Scientist: The target is bacterial gamma-hexachlorocyclohexane dehydrochlorinase: MATEAGRRPSADRLDRVESSLAITQLPSRYAMALDARDLDTLVALFVDDVDAGAEGRGSDALKRWYDRVLRRFYRSIHLICGHQFDFVDADHATGSVYCRAEHEDGDGWFVITMRYDDVYERRNGQWCFVKRREHPWYSVDVTERPGPEFMRWPTDVRLRAAMPQRMPTWRAFWADGDPALPERLSARP

The starting minibinder is: MTREEFEELFLKGQVIVDMLSDEQVAEIFNDPELIEKYKELFKKSGYPFWVLIHLAKQRGIDTSKAE

Computed backbone of the complex, before any changes:
Amino acid sequence: MATEAGRRPSADRLDRVESSLAITQLPSRYAMALDARDLDTLVALFVDDVDAGAEGRGSDALKRWYDRVLRRFYRSIHLICGHQFDFVDADHATGSVYCRAEHEDGDGWFVITMRYDDVYERRNGQWCFVKRREHPWYSVDVTERPGPEFMRWPTDVRLRAAMPQRMPTWRAFWADGDPALPERLSARP
Amino acid sequence: MTREEFEELFLKGQVIVDMLSDEQVAEIFNDPELIEKYKELFKKSGYPFWVLIHLAKQRGIDTSKAE
Repeated sequence: MATEAGRRPSADRLDRVESSLAITQLPSRYAMALDARDLDTLVALFVDDVDAGAEGRGSDALKRWYDRVLRRFYRSIHLICGHQFDFVDADHATGSVYCRAEHEDGDGWFVITMRYDDVYERRNGQWCFVKRREHPWYSVDVTERPGPEFMRWPTDVRLRAAMPQRMPTWRAFWADGDPALPERLSARP
Repeated sequence: MTREEFEELFLKGQVIVDMLSDEQVAEIFNDPELIEKYKELFKKSGYPFWVLIHLAKQRGIDTSKAE
């Protein structure tokens, strides 16, 4: 019979592997459910007391929020491009996801490149989103290239470009290598 | 970005904790008044405070005053 310590490390490693696999599924399940307008699947990925802002708390509030905002876009696709995450303990983790999304909005076809900032929690044996924030890098019509303003769509200021120039390491990298860099940083929102 | 600008934008959901510099995170965790301010900030934002504690630990910052 293995010692308690030996059996504990093996069980802990298996739990970590299974948890890691479950967490890697969350961004992809989110993206596919969202693009399919499968709102029940989408909100089931979140904790049952999720904060849906002005709609209130819970899955029903989150579903009403998504139902309202997604009707703006006839078609969308969210391409999950990378995912990193760290465990805080057996039931709590944080992650970041790069995403390239495309949205049909009226006569326009818009590209948004963004980073999601995620908080995950295991509840009743299931890994769920607790919080998911979008931080755009840029958004433009598909026929255009990003300009100095980064965000040309949507005109709503709720999602402002924050990447990469707000990262302290990005600013540090450019502070010594380009004499014009501080001027360019101050000229951007 | 000043810490005050971060606080405003965090309430609006427009920044992430990674955008705080090491110096700013250390400042927060060395001042009990700032610790309480940030606990309230995170509560108002619907964001668990342990996310900031985790970031600080990843950066080698002592979080014992907040735990």

All structures and binding changes here come from computational prediction, not from observation.

What does Phe10→Tyr/Gly13→Phe/His54→Leu in the binder do to binding?

Colleague: It is predicted to weaken binding greatly. In the starting design, Phe10 rests against the target's Arg133 and hydrogen-bonds to it through the backbone, Gly13 lies near target residues 133 to 135, and His54 contacts the target's Val88. The variant has no reliable bound arrangement, so no single change can be blamed. The starting design remains the template.

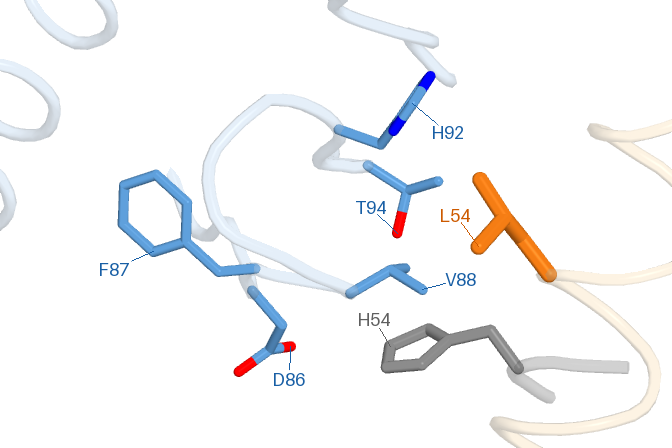
His54→Leu near the target's Val88, His92 and Thr94, with the old side chain gray, the new one orange and target residues blue. The close-ups each come from a single predicted structure, whose polar contacts are dashed; the description keeps to bonds found in a majority of the models.

Scientist: Suppose Asp18→Glu were introduced. What would happen to binding?

Colleague: Probably little change at all, by the prediction. Either acid forms a salt bridge with the target's Arg115. The longer glutamate also comes near the target's like-charged Asp117, with no evident net cost. The template stays.

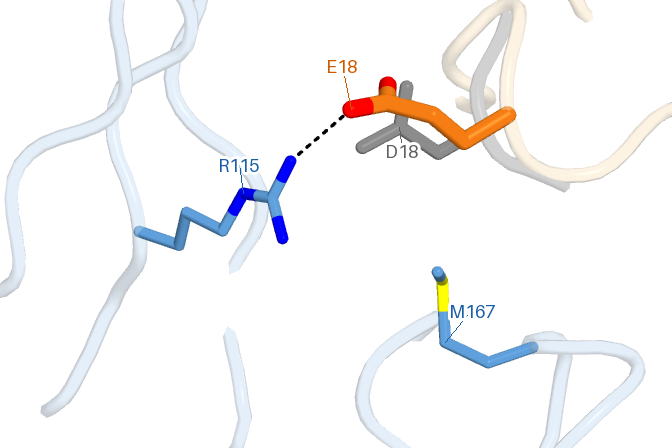
Asp18→Glu with the target's Arg115 and Met167.

Scientist: Categorise Ile16→Phe/Val17→Leu/Asp18→Glu: affinity-enhancing, affinity-reducing or affinity-neutral.

Colleague: Affinity-enhancing, as modelled. In this binder loop, Ile16 contacts the target's Asp117 and His135, whereas the larger phenylalanine spreads across its Arg115, His135, Ala162, Met163 and Met167. Glu18 keeps the salt bridge and adds contact with Met167, while position 17 has no steady partner before or after. Elsewhere, the binder's Trp50 gains a hydrogen bond to the target's Glu121. Better packing may help, but the credit belongs to the set, which becomes the template.

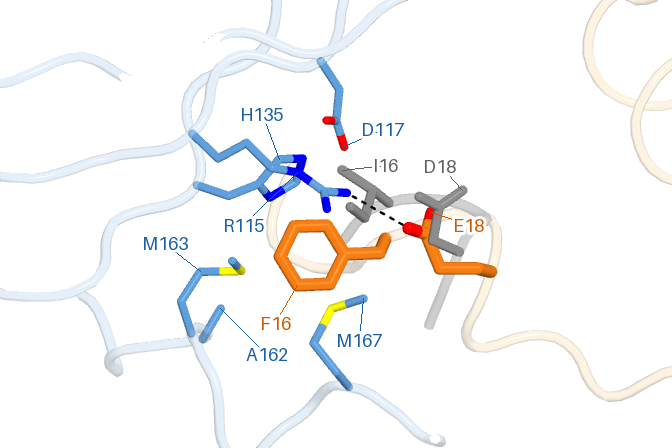
Ile16→Phe/Asp18→Glu with the target's Arg115, His135, Met163 and Met167.

Scientist: True or false: the Phe10→Leu/Phe16→Gln/Lys44→Gln variant binds less tightly than the template.

Colleague: True, it is predicted to bind less tightly. Leu10 loses the contacts Phe10 makes with the target's Arg133, as does the binder's unchanged Tyr47. Of the target patch under Phe16, glutamine keeps only His135. Lys44 merely grazes the target's Asp51, and its replacement has no steady contact. These losses can't be weighed separately, and none of the changes is kept.

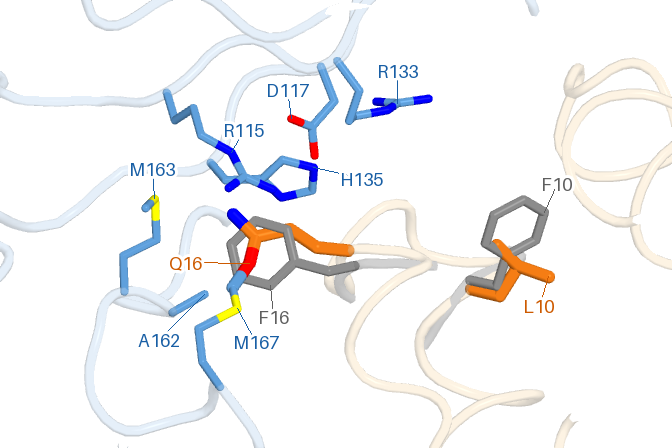
Phe10→Leu/Phe16→Gln with the target's Arg133, His135, Met163 and Met167.

Scientist: What does Tyr47→Glu do to binding?

Colleague: It weakens predicted binding. Tyr47 lies against Val119, Lys131 and Arg133 on the target's strands. Glutamate forms a salt bridge with Arg133, but that packing disappears and the binder shifts. A charge pair apparently can't replace a broad ring lying on a valine and the long stems of basic side chains. Tyr47 stays.

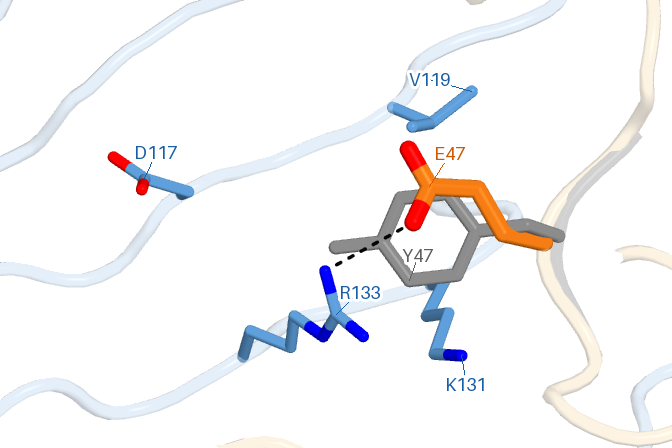
Tyr47→Glu with the target's Val119, Lys131 and Arg133.

Scientist: Suppose the binder carried Gln14→Asp/Val15→Asp. What would happen?

Colleague: Binding would likely improve, according to the model. Both old residues only brush the target. Asp14 settles against its Leu159 and makes a backbone hydrogen bond to its Arg166, while Asp15 sits loosely near its Arg133, His135 and Arg166. Negative charge plausibly suits this arginine-rich surface, although neither acid forms a salt bridge in this model. The pair joins the template.

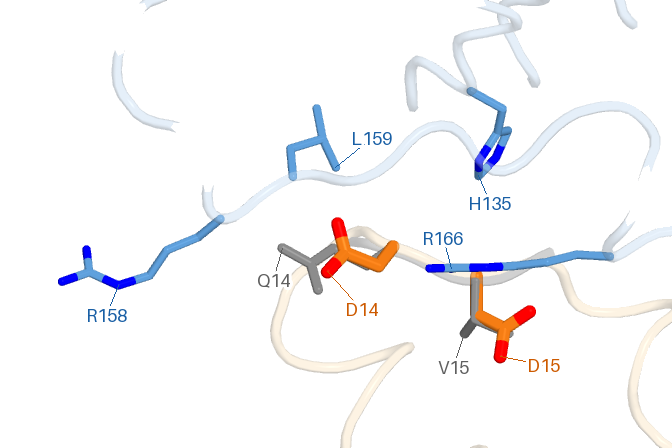
Gln14→Asp/Val15→Asp with the target's His135, Leu159 and Arg166.

Scientist: How would you categorise Gly13→Ala/Gly46→Ala/Tyr47→Leu?

Colleague: Strongly affinity-reducing in the prediction. The binder no longer finds a dependable placement. Both glycines sit in loops at the target's surface, where even a methyl group might crowd the fit or restrict the backbone, and leucine removes the ring lying on the target's Val119, Lys131 and Arg133. Any of these could matter, and the template is unchanged.

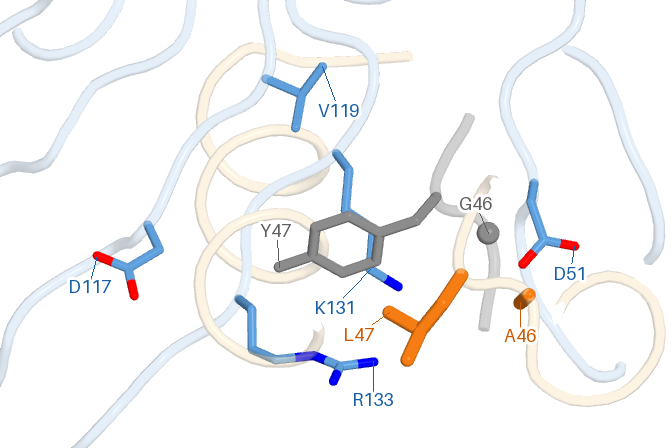
Gly46→Ala/Tyr47→Leu laid onto the earlier pose, with the target's Asp51, Val119, Lys131 and Arg133.

Scientist: True or false: Phe16→Asn makes the binder hold less tightly.

Colleague: False; predicted binding is roughly equal. Asparagine keeps only the target's His135, giving up its Arg115, Ala162, Met163 and Met167, so the contacts don't explain the tolerance. This cautions against crediting Phe16 for the earlier gain, or blaming Gln16 for the earlier loss. The template keeps phenylalanine.

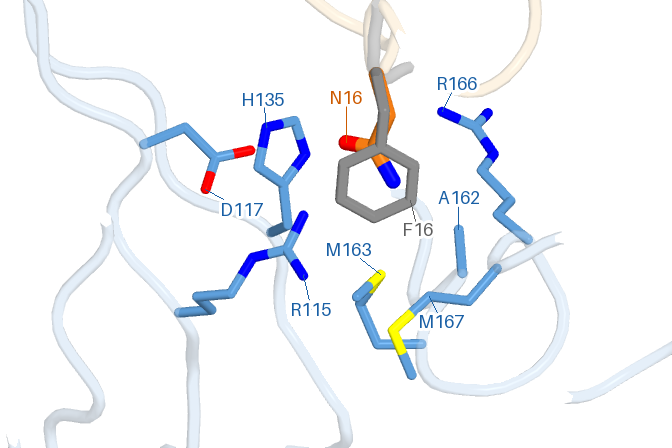
Phe16→Asn with the target's His135, Ala162, Met163 and Met167.

Scientist: What does Pro48→Ala do?

Colleague: It sharply weakens computed binding. Pro48 nestles against the target's Val119 and Val130, while alanine only skims Val119 and the target's Glu121. Proline probably supplies both a nonpolar surface and a rigid backbone just ahead of the binder's fourth helix. It stays.

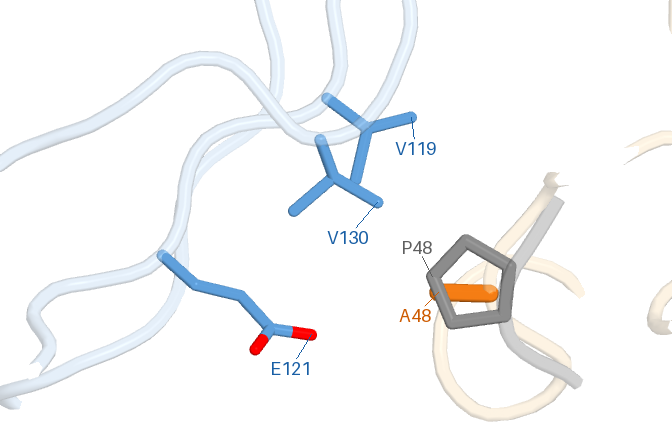
Pro48→Ala with the target's Val119, Glu121 and Val130.

Scientist: Suppose Phe10→Lys were introduced. What would happen to binding?

Colleague: It would be expected to weaken a great deal. Lysine, in the first helix, keeps the backbone hydrogen bond to the target's Arg133 and gains a salt bridge with its Glu134, but loses the ring's packing on Arg133. The binder shifts, and its Phe16 leaves the target's His135, Met163 and Met167. Phe10 may help seat the neighbouring loop, and it is retained.

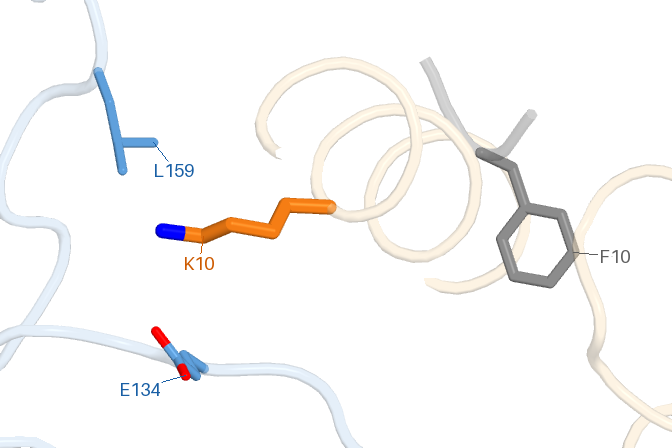
Phe10→Lys with the target's Glu134 and Leu159, the old binder laid onto the new pose.

Scientist: Categorise His54→Leu on its own.

Colleague: Predicted to be strongly affinity-reducing. Both residues contact the target's Val88 from the fourth helix, so the contacts don't account for the drop. A flat ring or a polar group may matter here. This change could have contributed to the very first variant's loss, and His54 stays.

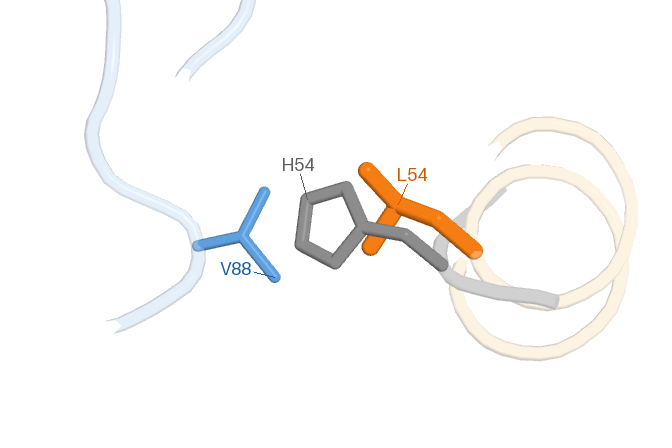
His54→Leu with the target's Val88.

Scientist: True or false: the Trp50→Ile variant binds less tightly than the template.

Colleague: True, and by a wide predicted margin. Trp50 spans the target's Val88, His92, Thr94, Val119 and Glu121, and hydrogen-bonds to Glu121. Isoleucine reaches only Val88 and His92. Hydrophobicity alone seems insufficient where tryptophan offers both a wide face and a hydrogen-bond donor. The change is dropped.

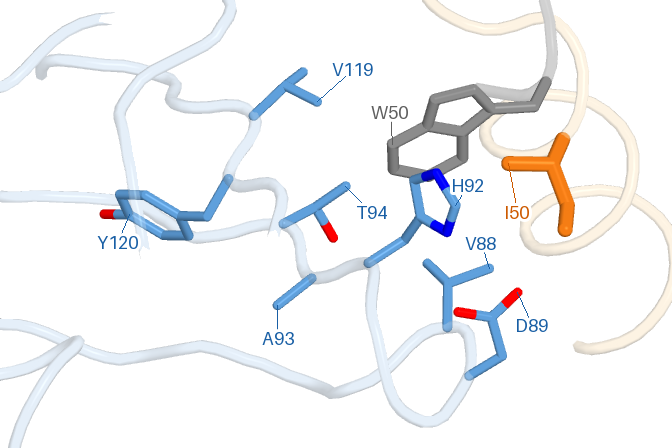
Trp50→Ile with the target's Val88, His92, Thr94 and Val119.

Scientist: What does Arg3→Glu do to binding?

Colleague: The model says it weakens binding. Neither residue has a steady target contact, yet the binder's Glu18 loses its salt bridge to the target's Arg115, and its Phe16 and Met19 lose some packing. The effect is presumably indirect, and the contacts don't show how it arises. Arg3 stays.

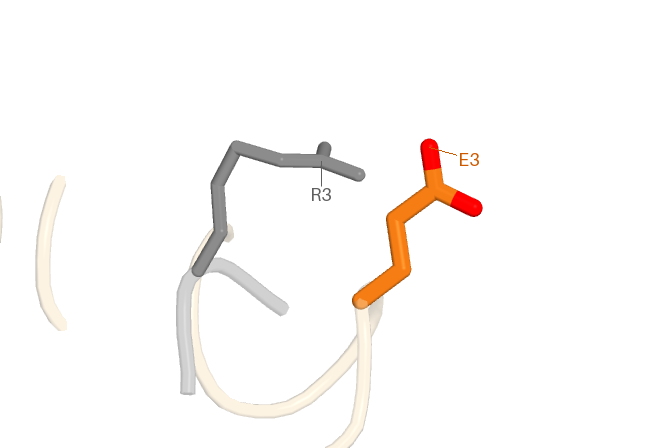
Arg3→Glu, the old binder laid onto the new pose, with no target residue close enough to draw.

Scientist: Suppose we consider Met19→Asp. What would happen?

Colleague: Predicted binding would improve. Met19 leans on the target's Arg166 and Pro168, whereas aspartate forms a salt bridge with Arg166. The binder's Asp14 also gains salt bridges to the target's Arg133 and Arg160, and the backbone hydrogen bond to Arg133 passes from the binder's Phe10 to its Gly13. The more acidic loop seems to fit the arginine cluster better. This variant becomes the template.

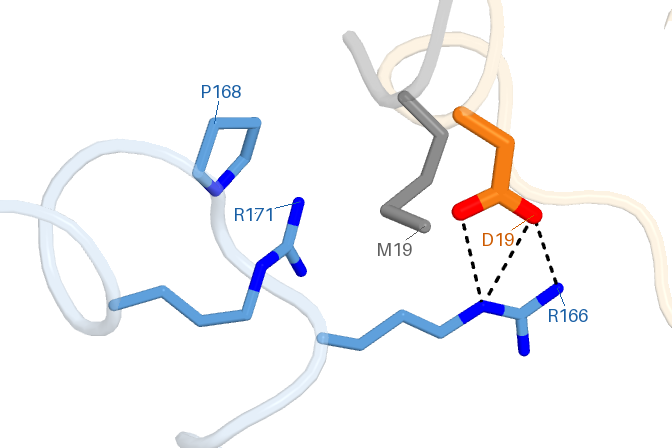
Met19→Asp with the target's Arg166, Pro168 and Arg171.

Scientist: Which category fits Tyr47→Glu/Trp50→Phe/His54→Lys?

Colleague: Strongly affinity-reducing, as computed, with no trustworthy docking. The changes remove the tyrosine lying on the target's Val119 and Lys131, the donor to its Glu121, and the ring beside its Val88. Tyr47→Glu is already unfavorable alone, but each change's share here is unknown. The template stands.

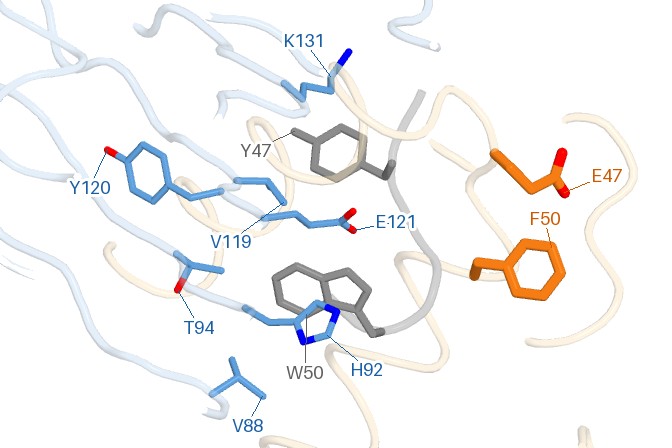
Tyr47→Glu/Trp50→Phe laid onto the earlier pose, with the target's His92, Val119, Glu121 and Lys131.

Scientist: True or false: His54→Tyr loosens binding.

Colleague: False; the two are predicted to bind about equally. Tyrosine contacts the target's Val88 just as histidine does. Set beside leucine, this suggests that the position favors an aromatic ring with a polar group. With no clear gain, His54 remains.

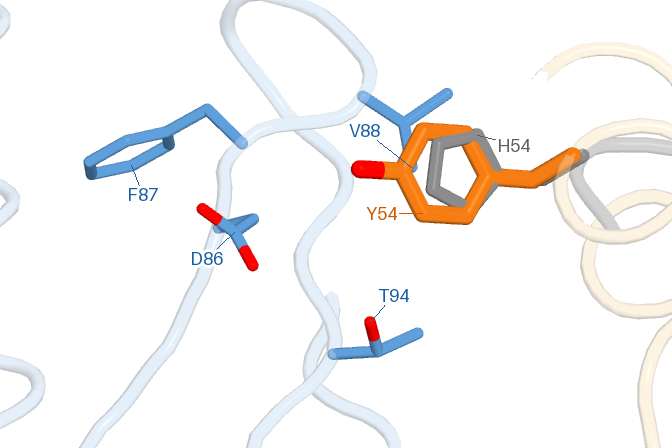
His54→Tyr with the target's Asp86, Phe87, Val88 and Thr94.

Scientist: What does Gly13→Tyr do to binding?

Colleague: It greatly weakens modelled binding. Gly13 makes a backbone hydrogen bond to the target's Arg133, while tyrosine instead lies against its Val157, Arg158 and Arg160. The binder's Asp14 is drawn from the target's Arg160 and Arg166 toward its Lys131 and Arg158. A side chain here probably disturbs the loop's fit, consistent with the variants carrying phenylalanine or alanine at this position. Glycine stays.

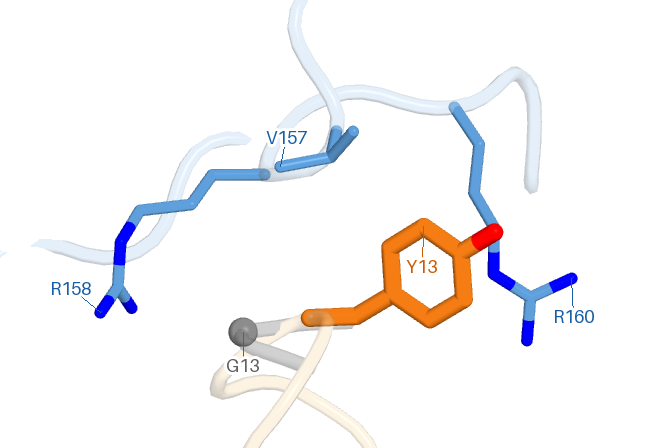
Gly13→Tyr with the target's Val157, Arg158 and Arg160.

Scientist: Suppose Phe16→Asn/Tyr47→Trp/Trp50→Tyr were introduced. What would happen?

Colleague: Binding would be predicted to fall steeply. Trp47 keeps the contacts with the target's Val119 and Lys131. Tyr50 still hydrogen-bonds to its Glu121 but no longer covers its Val88, Ala93 or Thr94. Asn16 gives up the target's Met163 and Met167, and the binder's Asp14 loses its salt bridge to the target's Arg133. Since Phe16→Asn is tolerated in an earlier template, suspicion falls on the aromatic swaps, though neither is isolated. None is kept.

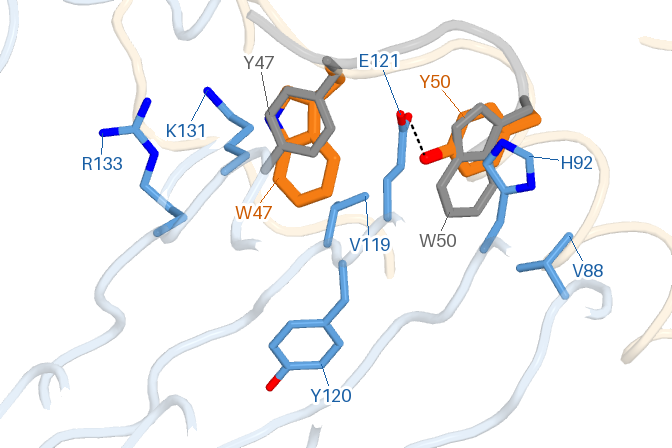
Tyr47→Trp/Trp50→Tyr with the target's Val88, His92, Val119, Glu121 and Lys131.

Scientist: Which design comes out best overall?

Colleague: The one carrying Gln14→Asp/Val15→Asp/Ile16→Phe/Val17→Leu/Asp18→Glu/Met19→Asp. It is predicted to bind far better than the starting design, with a confidently modelled interface. Its sequence is: MTREEFEELFLKGDDFLEDLSDEQVAEIFNDPELIEKYKELFKKSGYPFWVLIHLAKQRGIDTSKAE

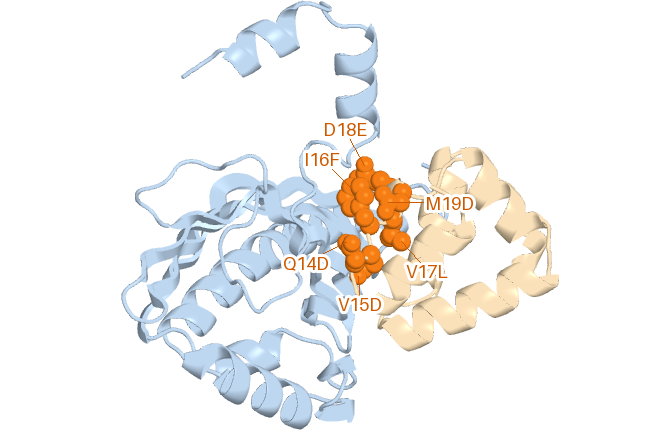
The final complex, with the target pale blue, the binder pale orange and side chains that differ from the start as orange spheres.

Scientist: What does this target want from a binder?

Colleague: The predictions favor an acidic loop facing the target's arginines. The binder's Asp14 pairs with Arg133, Arg160 and Arg166, Asp15 with Arg133, Glu18 with Arg115, and Asp19 with Arg166. Position 13 does best as glycine, while 16 accepts phenylalanine or asparagine and 18 accepts either acid.

Against the target's strands, they favor rings: Tyr47 on Val119 and Lys131, Pro48 on Val119 and Val130, Trp50 stretching from Val88 to Glu121, and histidine or tyrosine at 54 beside Val88.

They argue against shrinking Pro48 or Trp50, putting leucine at 54 or bulk at 13, and trading the ring of Phe10 or Tyr47 for a salt bridge. Even reversing the charge of the binder's Arg3, away from the interface, carries a predicted cost.